# Mutating a nanobody against a Desertihabitans single-stranded DNA-binding protein

A tryptophan presents its broad indole ring from one strand of the target, a single-stranded DNA-binding protein from Desertihabitans. The surrounding strands and loops mix other aromatic side chains with arginines, serines and threonines.

Target sequence: MVHPDAVAPGRGRREDRAVDAFVTMNGWVGTDVQAYDGPSAFATFRLGATPRFRRNGDWVDGPTNWISVRCYRSLAENVAGSVRKGEPVVVTGRLRTSSWTDQSGETRDRLVLEASVVGHDLSLGTTTFRRTEKSVPEEVSEDEREAMISSMEQRQAAEVTAVAG

Starting nanobody sequence: QVKLQESGGGLVQPGESLTLSCAVSVRILDIVIMGWYRQAPGKQREMVASILGDRYLNYLDSVKGRFTVSRDNTKNTVKLQMNSLKPEDTAIYYCNAVLDPDYEISDYWGQGTQVTVSS

The predicted pose of the binder on its target:
């Protein structure tokens, strides 16, 4: 939802020419999934794709294309519990440049894929699905009845990609 | 190296407000989580508020509506606005940053700043 008064300073990158690159990539999980276990869940792994092409009548592998996949919130937890090194996956998400300054003072850049969906590539195997368990709502007190209005707002924020707020 | 420096703690009366600030000593563009934790005497450290990937906000239930976390990307700082403070909010507040510069998830913590709300 766009607020009519959204002309505050700090909108510069979104006022002009802001374009998210959404991509879908197939590949293999090249590393164990590393997870940050805490109230703010994050997980990451490398996605590798090795093209093949014909050379002199034989199939040969080309160089592997690598990209970092970053997962947040419930996706991070589900990926960490579901995906292992060597497994074929499809990842859809935003392509972003990640930058940082190393100890020598040089800026390092890499492309990362900020995932919105990660799934097994079923053209190469099978899997067993289990729905994410949600916390069972606790008994609703009179005070919690008024808080339910607030939780409807929180549920909206939890179910969709939030606009930076 | 990466260092986090908290400021803004102090002694206040119930109902008053404080703003905590945390500055990162170097420019870091690859921070995946920035936020605040707190630890009261005899209790475990708990997450108070965090910002994930510059997109998602997360709050401890008991502080929702009273505390607001924000990040100033131009200064590599995170702030915690604490309104309507209660004695239960008395704790050492720690700044936390989680980085993933090369598939090596690491986190950094400040030394903490004391917040005391008189009963």
């Amino acid at each position: 939802m766009v607020h009519p008064d959204a002309v505050a300073p700090g909108r510069g990158r979104r006022e002009d020419r802001a374009v998210d690159a959404f991509v879908t990539m197939n590949g293999w999980v090249g590393t164990d999934v590393q997870a940050y276990d805490g109230p703010s869940a994050f997980a990451t792994f490398r996605l590798g794709a090795t093209p093949r092409f014909r050379r002199n009548g034989d199939w040969v592998d080309g160089p592997t294309n690598w990209i970092s996949v970053r997962c947040y919130r419930s996706l991070a937890e589900n990926v960490a519990g579901s995906v292992r090194k060597g497994e074929p996956v499809v990842v859809t998400g935003r392509l972003r440049t990640s930058s940082w300054t190393d100890q020598s003072g040089e800026t390092r850049d890499r492309l990362v894929l900020e995932a919105s969906v990660v799934g097994h590539d079923l053209s190469l195997g099978t899997t067993t699905f289990r729905r994410t368990e949600k916390s069972v709502p606790e008994e609703v007190s009179e005070d919690e009845r008024e808080a339910m209005i607030s939780s409807m707002e929180q549920r909206q924020a939890a179910e969709v990609t939030a606009v930076a707020g | 190296q990466v260092k986090l420096q908290e400021s803004g703690g102090g002694l206040v009366q119930p109902g008053e407000s404080l703003t905590l600030s945390c500055a990162v000593s170097v420019r870091i563009l690859d921070i995946v989580i920035m936020g605040w934790y707190r630890q009261a005497p005899g209790k475990q450290r708990e997450m108070v508020a965090s910002i994930l990937g510059d997109r998602y906000l997360n709050y401890l239930d008991s502080v929702k509506g009273r505390f607001t976390v924000s990040r100033d990307n131009t200064k590599n700082t995170v702030k915690l606005q604490m309104n309507s403070l209660k004695p239960e909010d008395t704790a050492i507040y720690y700044c936390n940053a989680v980085l993933d510069p090369d598939y090596e998830i690491s986190d950094y913590w400040g030394q903490g700043t004391q917040v005391t709300v008189s009963s």

Residues are numbered sequentially along each chain, without an antibody numbering scheme. All structures here are computer models, and every effect on binding is predicted from them, not measured. Each variant is built from the running best and compared with it. Mutations are always in the binder, and the target's residues are identified as such.

## Asp100→Tyr

Binder Asp100, in CDR3, lies against target Phe42 and Thr44, hydrogen-bonds to Thr44, forms a salt bridge with Arg70 and makes a backbone hydrogen bond with Arg110. Replacing it with tyrosine is strongly disfavored by the calculation. No reliable binding geometry emerges, probably because a bulky neutral ring cannot replace a carboxylate beside arginine. The starting design remains the running best.

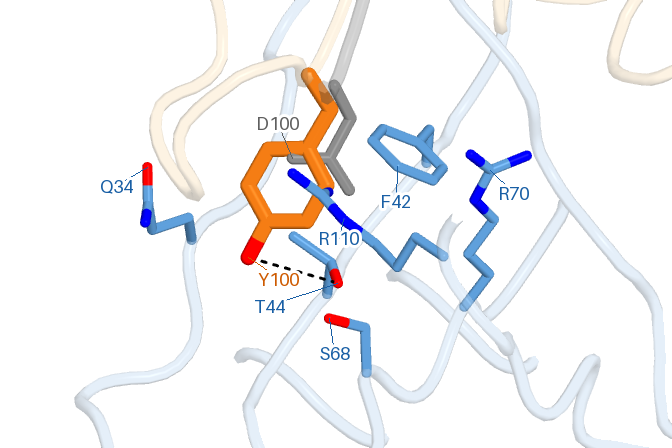
Asp100→Tyr near target Phe42, Thr44, Arg70 and Arg110, with the old side chain gray, the new one orange and target residues blue. Dashes in these pictures mark polar contacts in a single prediction; only those that persist from model to model count as bonds in the text.

## Asn58→Leu and Tyr103→Asp

Asn58, in CDR2, grazes target Pro39 and Ser40. Tyr103, in CDR3, rests against target Arg46 and Ser68 and hydrogen-bonds to Ser68 and, through backbone, Gln34. With leucine and aspartate in their places, the modelled interaction gets much weaker. The binder finds no dependable placement, and neither mutation can be blamed separately.

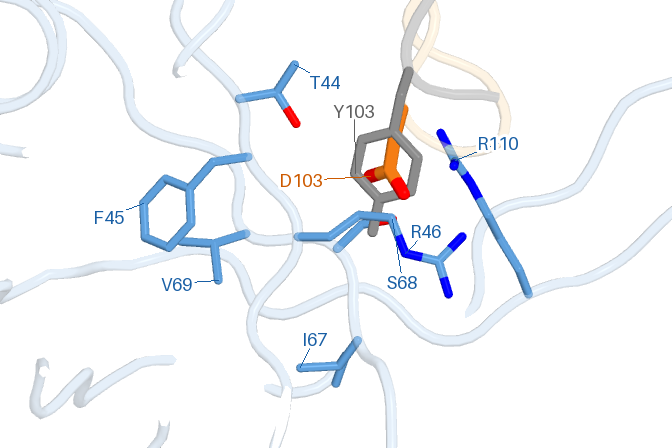
Tyr103→Asp laid onto the earlier design's pose, near target Arg46 and Ser68.

## Tyr103→Phe

Phenylalanine keeps the ring that meets target Arg46 but removes the hydroxyl. The modelled interaction is essentially unchanged, and tyrosine stays. In a shifted complex, Phe103 only brushes target Gln34, while binder Asp30 and Arg55 gain contact with target Ser98 and Arg94, respectively. The tyrosine's contacts appear replaceable.

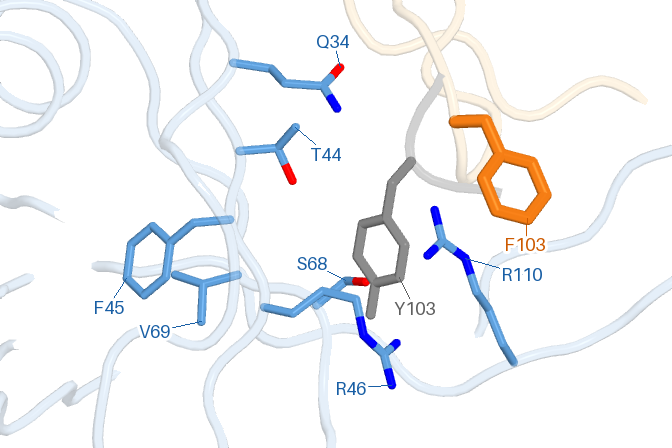
Tyr103→Phe with target Gln34, Arg46 and Ser68.

## Arg27→Asp and Glu104→Arg

These charge reversals affect peripheral residues: Arg27 in CDR1 skims target Thr101, and Glu104 in CDR3 skims target Gln34. The calculation shows no real preference, so neither is kept. Asp27 has no lasting partner and Arg104 remains marginal, which may explain the indifference, although a shift lets binder Asp54 pair with target Arg94.

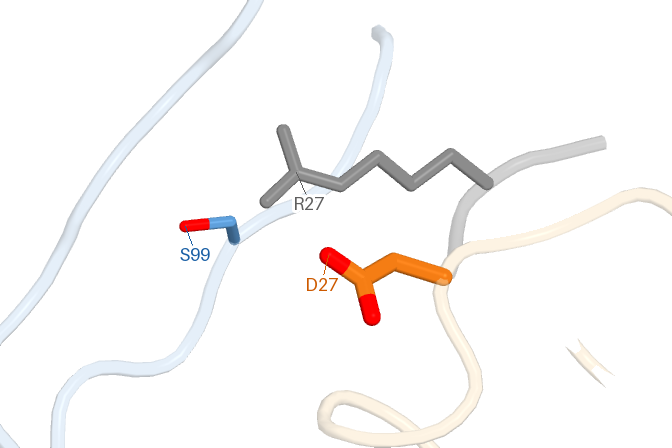
Arg27→Asp near target Ser99, with the old binder laid onto the new pose.

## Asp100→Glu and Pro101→Ala

Glutamate lengthens the acid that pairs with target Arg70, while alanine replaces a rigid proline lying against target Trp100. The modelled interaction gets stronger, and this variant becomes the running best.

Glu100 retains the salt bridge and the contacts with target Phe42 and Thr44, and now hydrogen-bonds to Ser68 and, through backbone, Arg70. Ala101 still meets the tryptophan, and binder Asp54 gains a salt bridge with target Arg94. Longer reach, a freer loop or both could account for the gain.

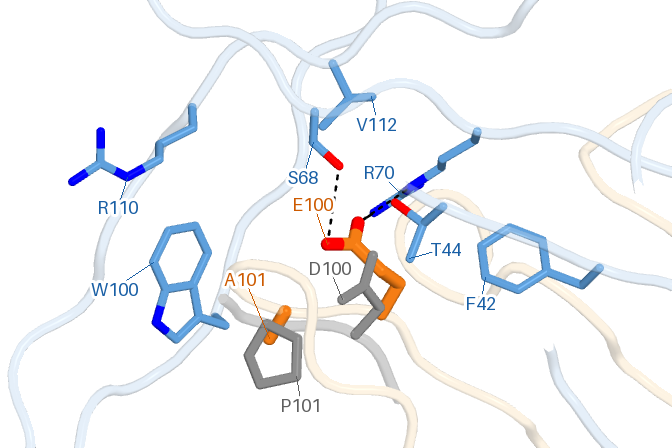
Asp100→Glu and Pro101→Ala with target Phe42, Thr44, Ser68, Arg70 and Trp100.

## Glu100→Gln

Glutamine nearly matches the shape of the glutamate that spans target Ser68 and Arg70, but carries no charge. The calculation strongly disfavors it, and Glu100 stays. The model no longer settles on a credible complex. Since size hardly changes, the negative charge is very likely what this spot requires.

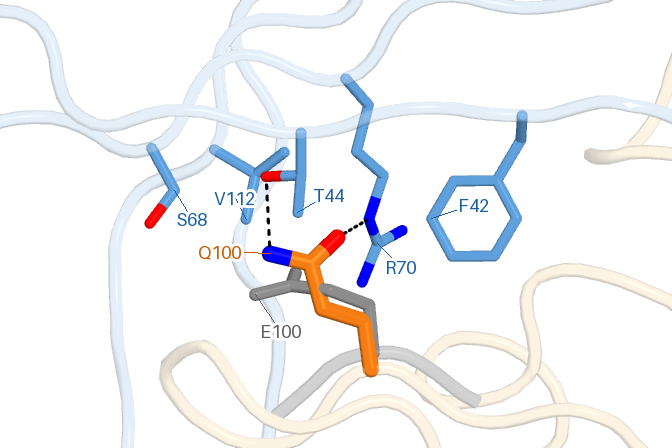
Glu100→Gln with target Phe42, Thr44, Ser68 and Arg70.

## Arg55→Tyr and Tyr103→Arg

Arg55, in CDR2, lies against the like-charged target Arg94. Tyr103 now contacts target Phe45, Arg46 and Ser68, with a hydrogen bond to Arg46. Together the substitutions weaken the modelled interaction and are dropped.

Tyr55 keeps contact with target Arg94 and hydrogen-bonds to Asp20, but Arg103 brings positive charge beside target Arg46. Binder Asp54 loses its bridge to target Arg94, and Glu100 its bond to target Ser68. The new repulsion may outweigh the one removed.

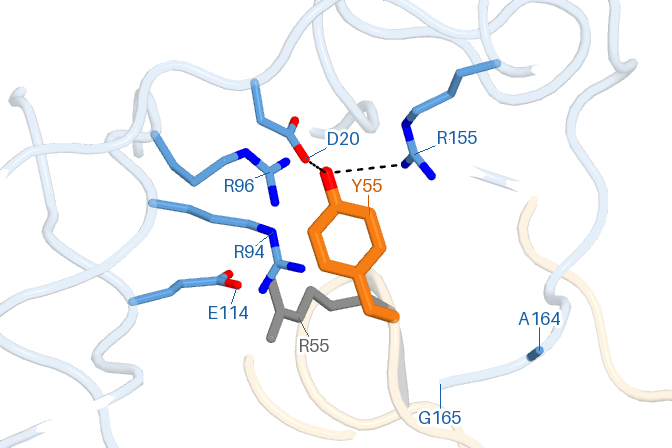
Arg55→Tyr near target Asp20, Arg94 and Glu114, with the old binder laid onto the new pose.

## Arg27→Tyr and Ile105→Thr

Arg27 here hydrogen-bonds to target Ser99, while Ile105, in CDR3, nestles among target Gln34, Ala35, Tyr36, Phe42 and Thr44. This pair is disfavored by the calculation and set aside. Tyr27 makes a main-chain hydrogen bond with target Thr101, but Thr105 reaches only Phe42. The smaller, more polar side chain probably underfills the patch, although contacts also change at binder Asp30 and Asp54.

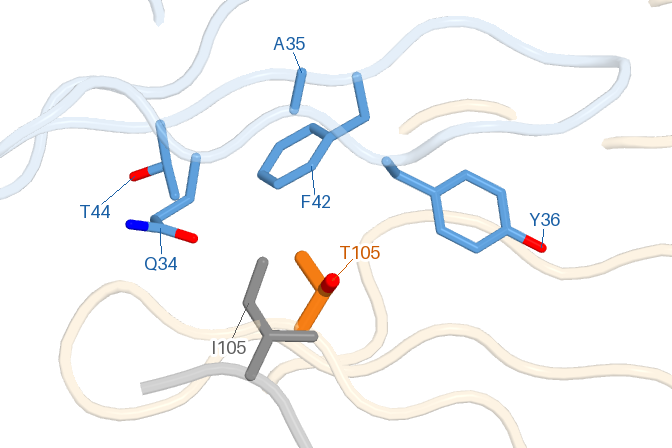
Ile105→Thr with target Gln34, Ala35, Tyr36, Phe42 and Thr44.

## Glu100→Pro and Tyr103→Gly

Proline replaces the acid paired with target Arg70, and glycine removes the ring lying against target Arg46. The modelled interaction gets far weaker, leaving the running best unchanged. No convincing arrangement is found. Proline has neither a charge nor a backbone NH, making it a natural suspect, but this variant alone cannot separate the mutations.

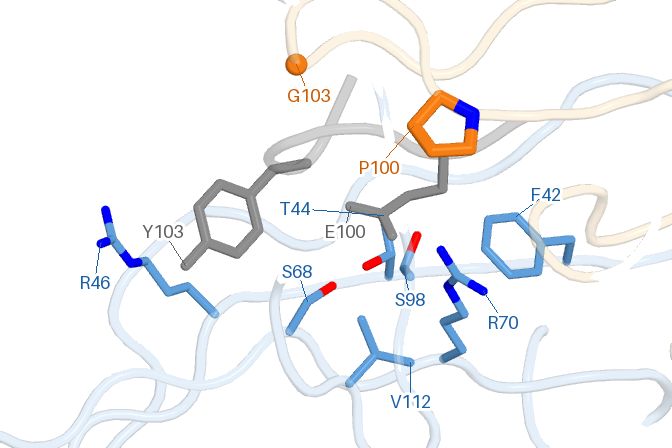
Glu100→Pro and Tyr103→Gly laid onto the earlier design's pose, near target Arg46, Ser68 and Arg70.

## Tyr103→Gly

On its own, this mutation removes the side chain that touches target Phe45, Arg46 and Ser68. It is favored by the calculation and joins the running best, which implicates proline in the preceding result.

Gly103 makes a backbone hydrogen bond with target Ser68. Binder Glu100 now also lies against target Arg70, and binder Asp102 gains salt bridges with target Arg46 and Arg110. Glycine's small size and flexibility plausibly let the neighboring acids approach their partners. A side chain can make contacts of its own yet prevent more useful ones.

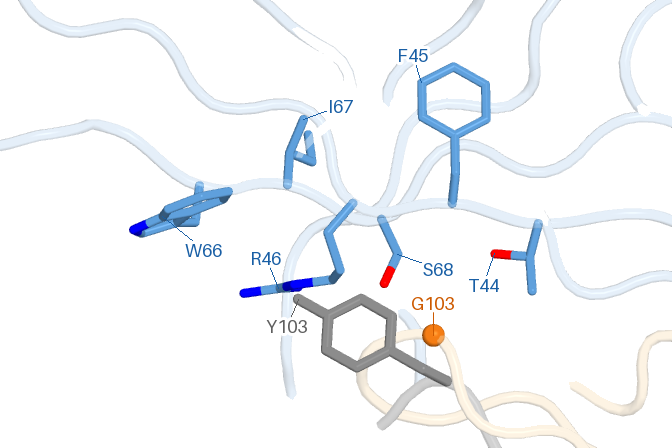
Tyr103→Gly with target Phe45, Arg46 and Ser68.

## Asp30→Ile and Val32→Ile

In CDR1, Asp30 bridges to target Arg70 and touches Ser98, while Val32 fits against target Phe42, Arg70 and Tyr72. Isoleucine at both positions gives a weaker modelled interaction and is not adopted. Ile30 keeps the serine contact but cannot form a salt bridge, and Ile32 loses target Tyr72 despite being larger. Lost charge pairing and a poorer fit may both contribute.

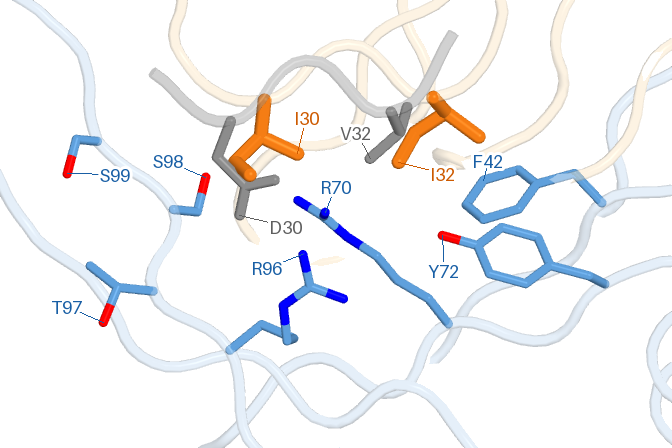
Asp30→Ile and Val32→Ile with target Phe42, Arg70, Tyr72 and Ser98.

## Ala101→Arg and Ser106→Tyr

Ala101 touches target Trp100, whereas Ser106, also in CDR3, has no persistent partner. The calculation favors the larger residues, and both enter the running best. The binder shifts, with Arg101 against the tryptophan and Tyr106 still lacking steady contact. Arginine can lie favorably along an indole ring, but the contacts do not clearly explain the gain.

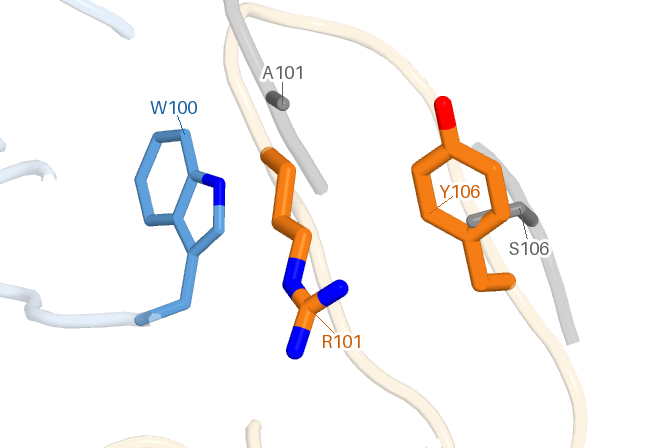
Ala101→Arg and Ser106→Tyr with target Trp100.

## Arg101→Ala and Asp107→Ser

This variant restores alanine beside target Trp100 and shortens Asp107, which leans on target Tyr36. The modelled interaction stays about level, and the running best stands. Ser107 only grazes the tyrosine. Ala101 still touches the tryptophan, and binder Leu99 takes over from Asp102 as another partner for it. Arginine therefore seems dispensable at position 101, at least in this combination.

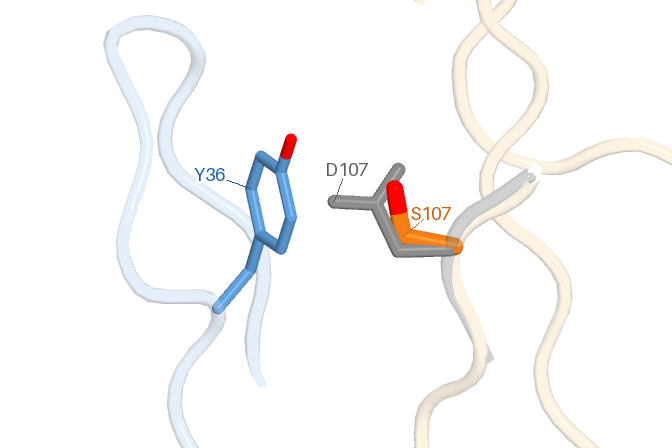
Asp107→Ser beside target Tyr36, with the old binder laid onto the new pose.

## Ile33→Ala and Arg55→Lys

Ile33, in CDR1, contacts target Tyr36, Ser40 and Phe42, and Arg55 sits near target Arg94. The modelled interaction weakens when both are shortened, so the pair is discarded. Ala33 makes no lasting contact, and binder Val32 and Asp107 lose target Tyr72 and Tyr36, respectively. Since Lys55 preserves the like-charge pairing, lost hydrophobic packing is the likelier cause.

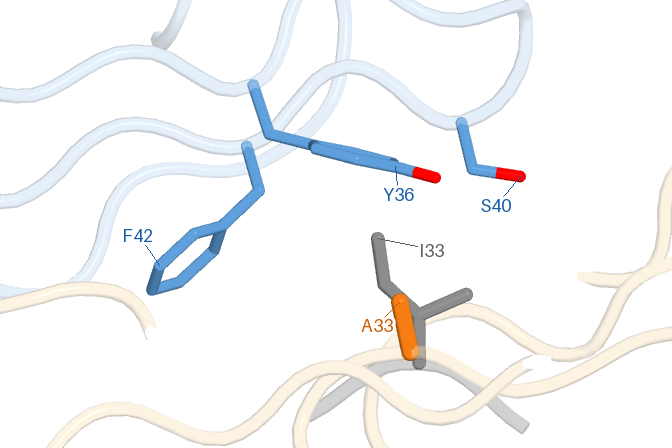
Ile33→Ala with target Tyr36, Ser40 and Phe42.

## Leu52→His and Asp102→Gln

Leu52, in CDR2, touches target Ser40 and Tyr72. Asp102 bridges target Arg46 and Arg110 while contacting Trp100. The calculation disfavors these substitutions, and neither is retained. His52 loses the tyrosine, Gln102 keeps only the tryptophan, and binder Ser50 loses its hydrogen bond to target Ser40. Neutralizing an acid between arginines is probably costly, though the histidine may share responsibility.

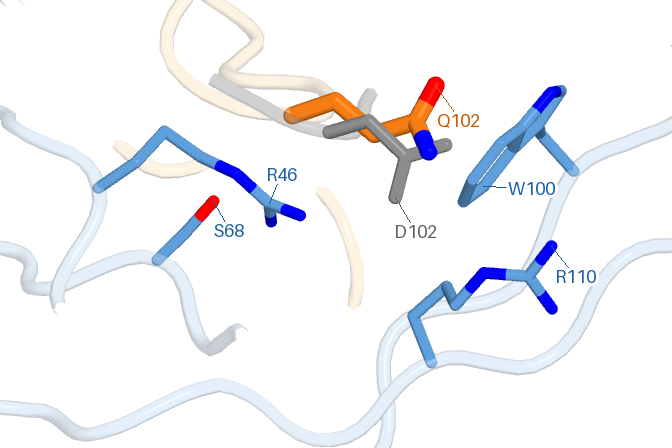
Asp102→Gln with target Arg46, Trp100 and Arg110.

## Asp54→Asn and Glu100→Trp

Asp54, in CDR2, forms salt bridges with target Arg94 and Arg96, close to the like-charged Glu114. Glu100 pairs with target Arg70. Replacing both acids makes the modelled interaction much weaker, and the running best is unchanged. No trustworthy complex results. This fits the other neutral replacements at position 100, so it reveals little about Asp54 itself.

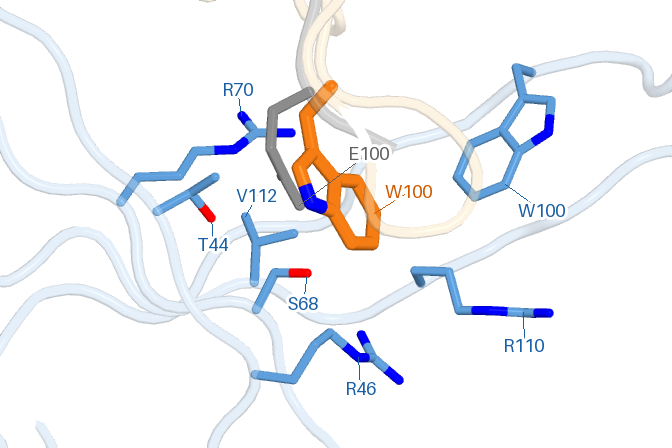
Glu100→Trp laid onto the earlier design's pose, near target Thr44, Ser68 and Arg70.

## Arg101→Pro and Gly103→Tyr

Both starting residues return, replacing the arginine against target Trp100 and the glycine bonded to target Ser68. The combination is heavily disfavored by the calculation and is not carried forward.

Pro101 still meets the tryptophan, and Tyr103 again covers target Arg46 and Ser68, but binder Asp102 loses its bridge to Arg46 and its tryptophan contact. This supports the inference that a stiffer, bulkier loop keeps that acid from its preferred position.

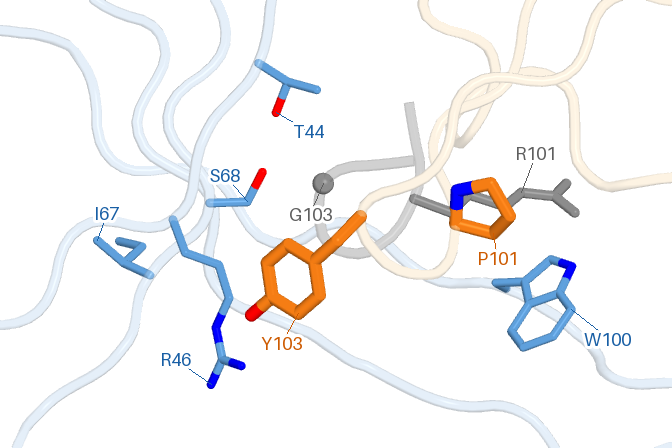
Arg101→Pro and Gly103→Tyr with target Arg46, Ser68 and Trp100.

## Ser50→Asn and Tyr56→Trp

In CDR2, Ser50 hydrogen-bonds to target Ser40, and Tyr56 rests against target Tyr72 and Arg73. The calculation finds little to choose between old and new, so the running best is retained. Asn50 and Trp56 reproduce those contacts. Binder Leu52 gains target Arg73 while Ile33 loses target Ser40 and Phe42, changes that may offset each other.

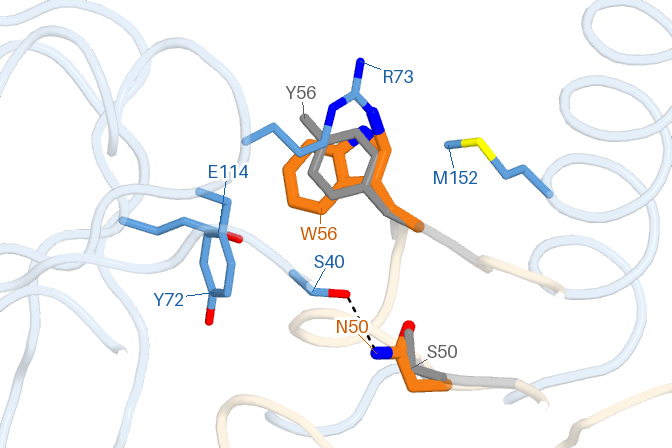
Ser50→Asn and Tyr56→Trp near target Ser40, Tyr72 and Arg73, with the old binder laid onto the new pose.

## The design with Asp100→Glu, Pro101→Arg, Tyr103→Gly and Ser106→Tyr

The best design overall carries these four CDR3 mutations. Its modelled interaction is much stronger than that of the starting design, and its interface is predicted with confidence.

Final sequence: QVKLQESGGGLVQPGESLTLSCAVSVRILDIVIMGWYRQAPGKQREMVASILGDRYLNYLDSVKGRFTVSRDNTKNTVKLQMNSLKPEDTAIYYCNAVLERDGEIYDYWGQGTQVTVSS

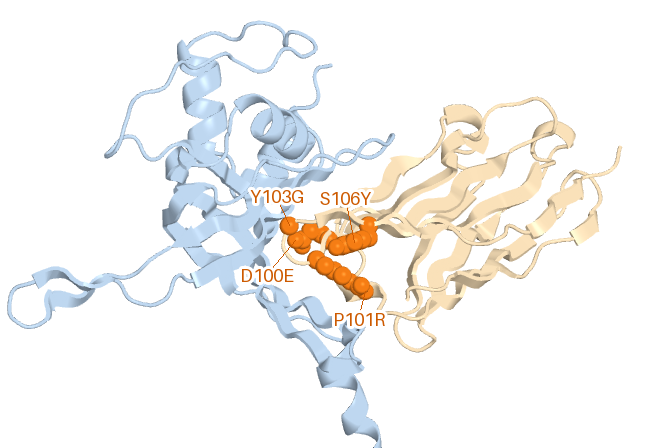
The whole final complex, with the target pale blue, the binder pale orange and side chains that differ from the start as orange spheres.

## What the predictions favor against this target

Above all, the predictions favor acids facing the target's arginines. Binder position 100 needs a carboxylate for target Arg70, and every variant with a neutral residue there loses a reliable binding geometry. Binder Asp102 pairs with target Arg46 and Arg110, and Asp54 with target Arg94 and Arg96, although neither acid is tested alone. Glycine is preferred at binder position 103, apparently because it gives the adjacent acids room.

Hydrophobic side chains supply the complementary packing. Binder Ile33 and Ile105 cover target Tyr36 and Phe42, while Val32, Leu52 and an aromatic residue at position 56 meet target Tyr72. Alanine or arginine serves at binder position 101 against target Trp100. Tyr106 is retained, but its role is unexplained.

The calculations argue against neutralizing position 100 or restoring proline and tyrosine at 101 and 103. With less certainty, since the evidence comes from paired mutations, they also discourage shrinking the isoleucines, removing the acid at 30 or 102, and placing a charged side chain at 103.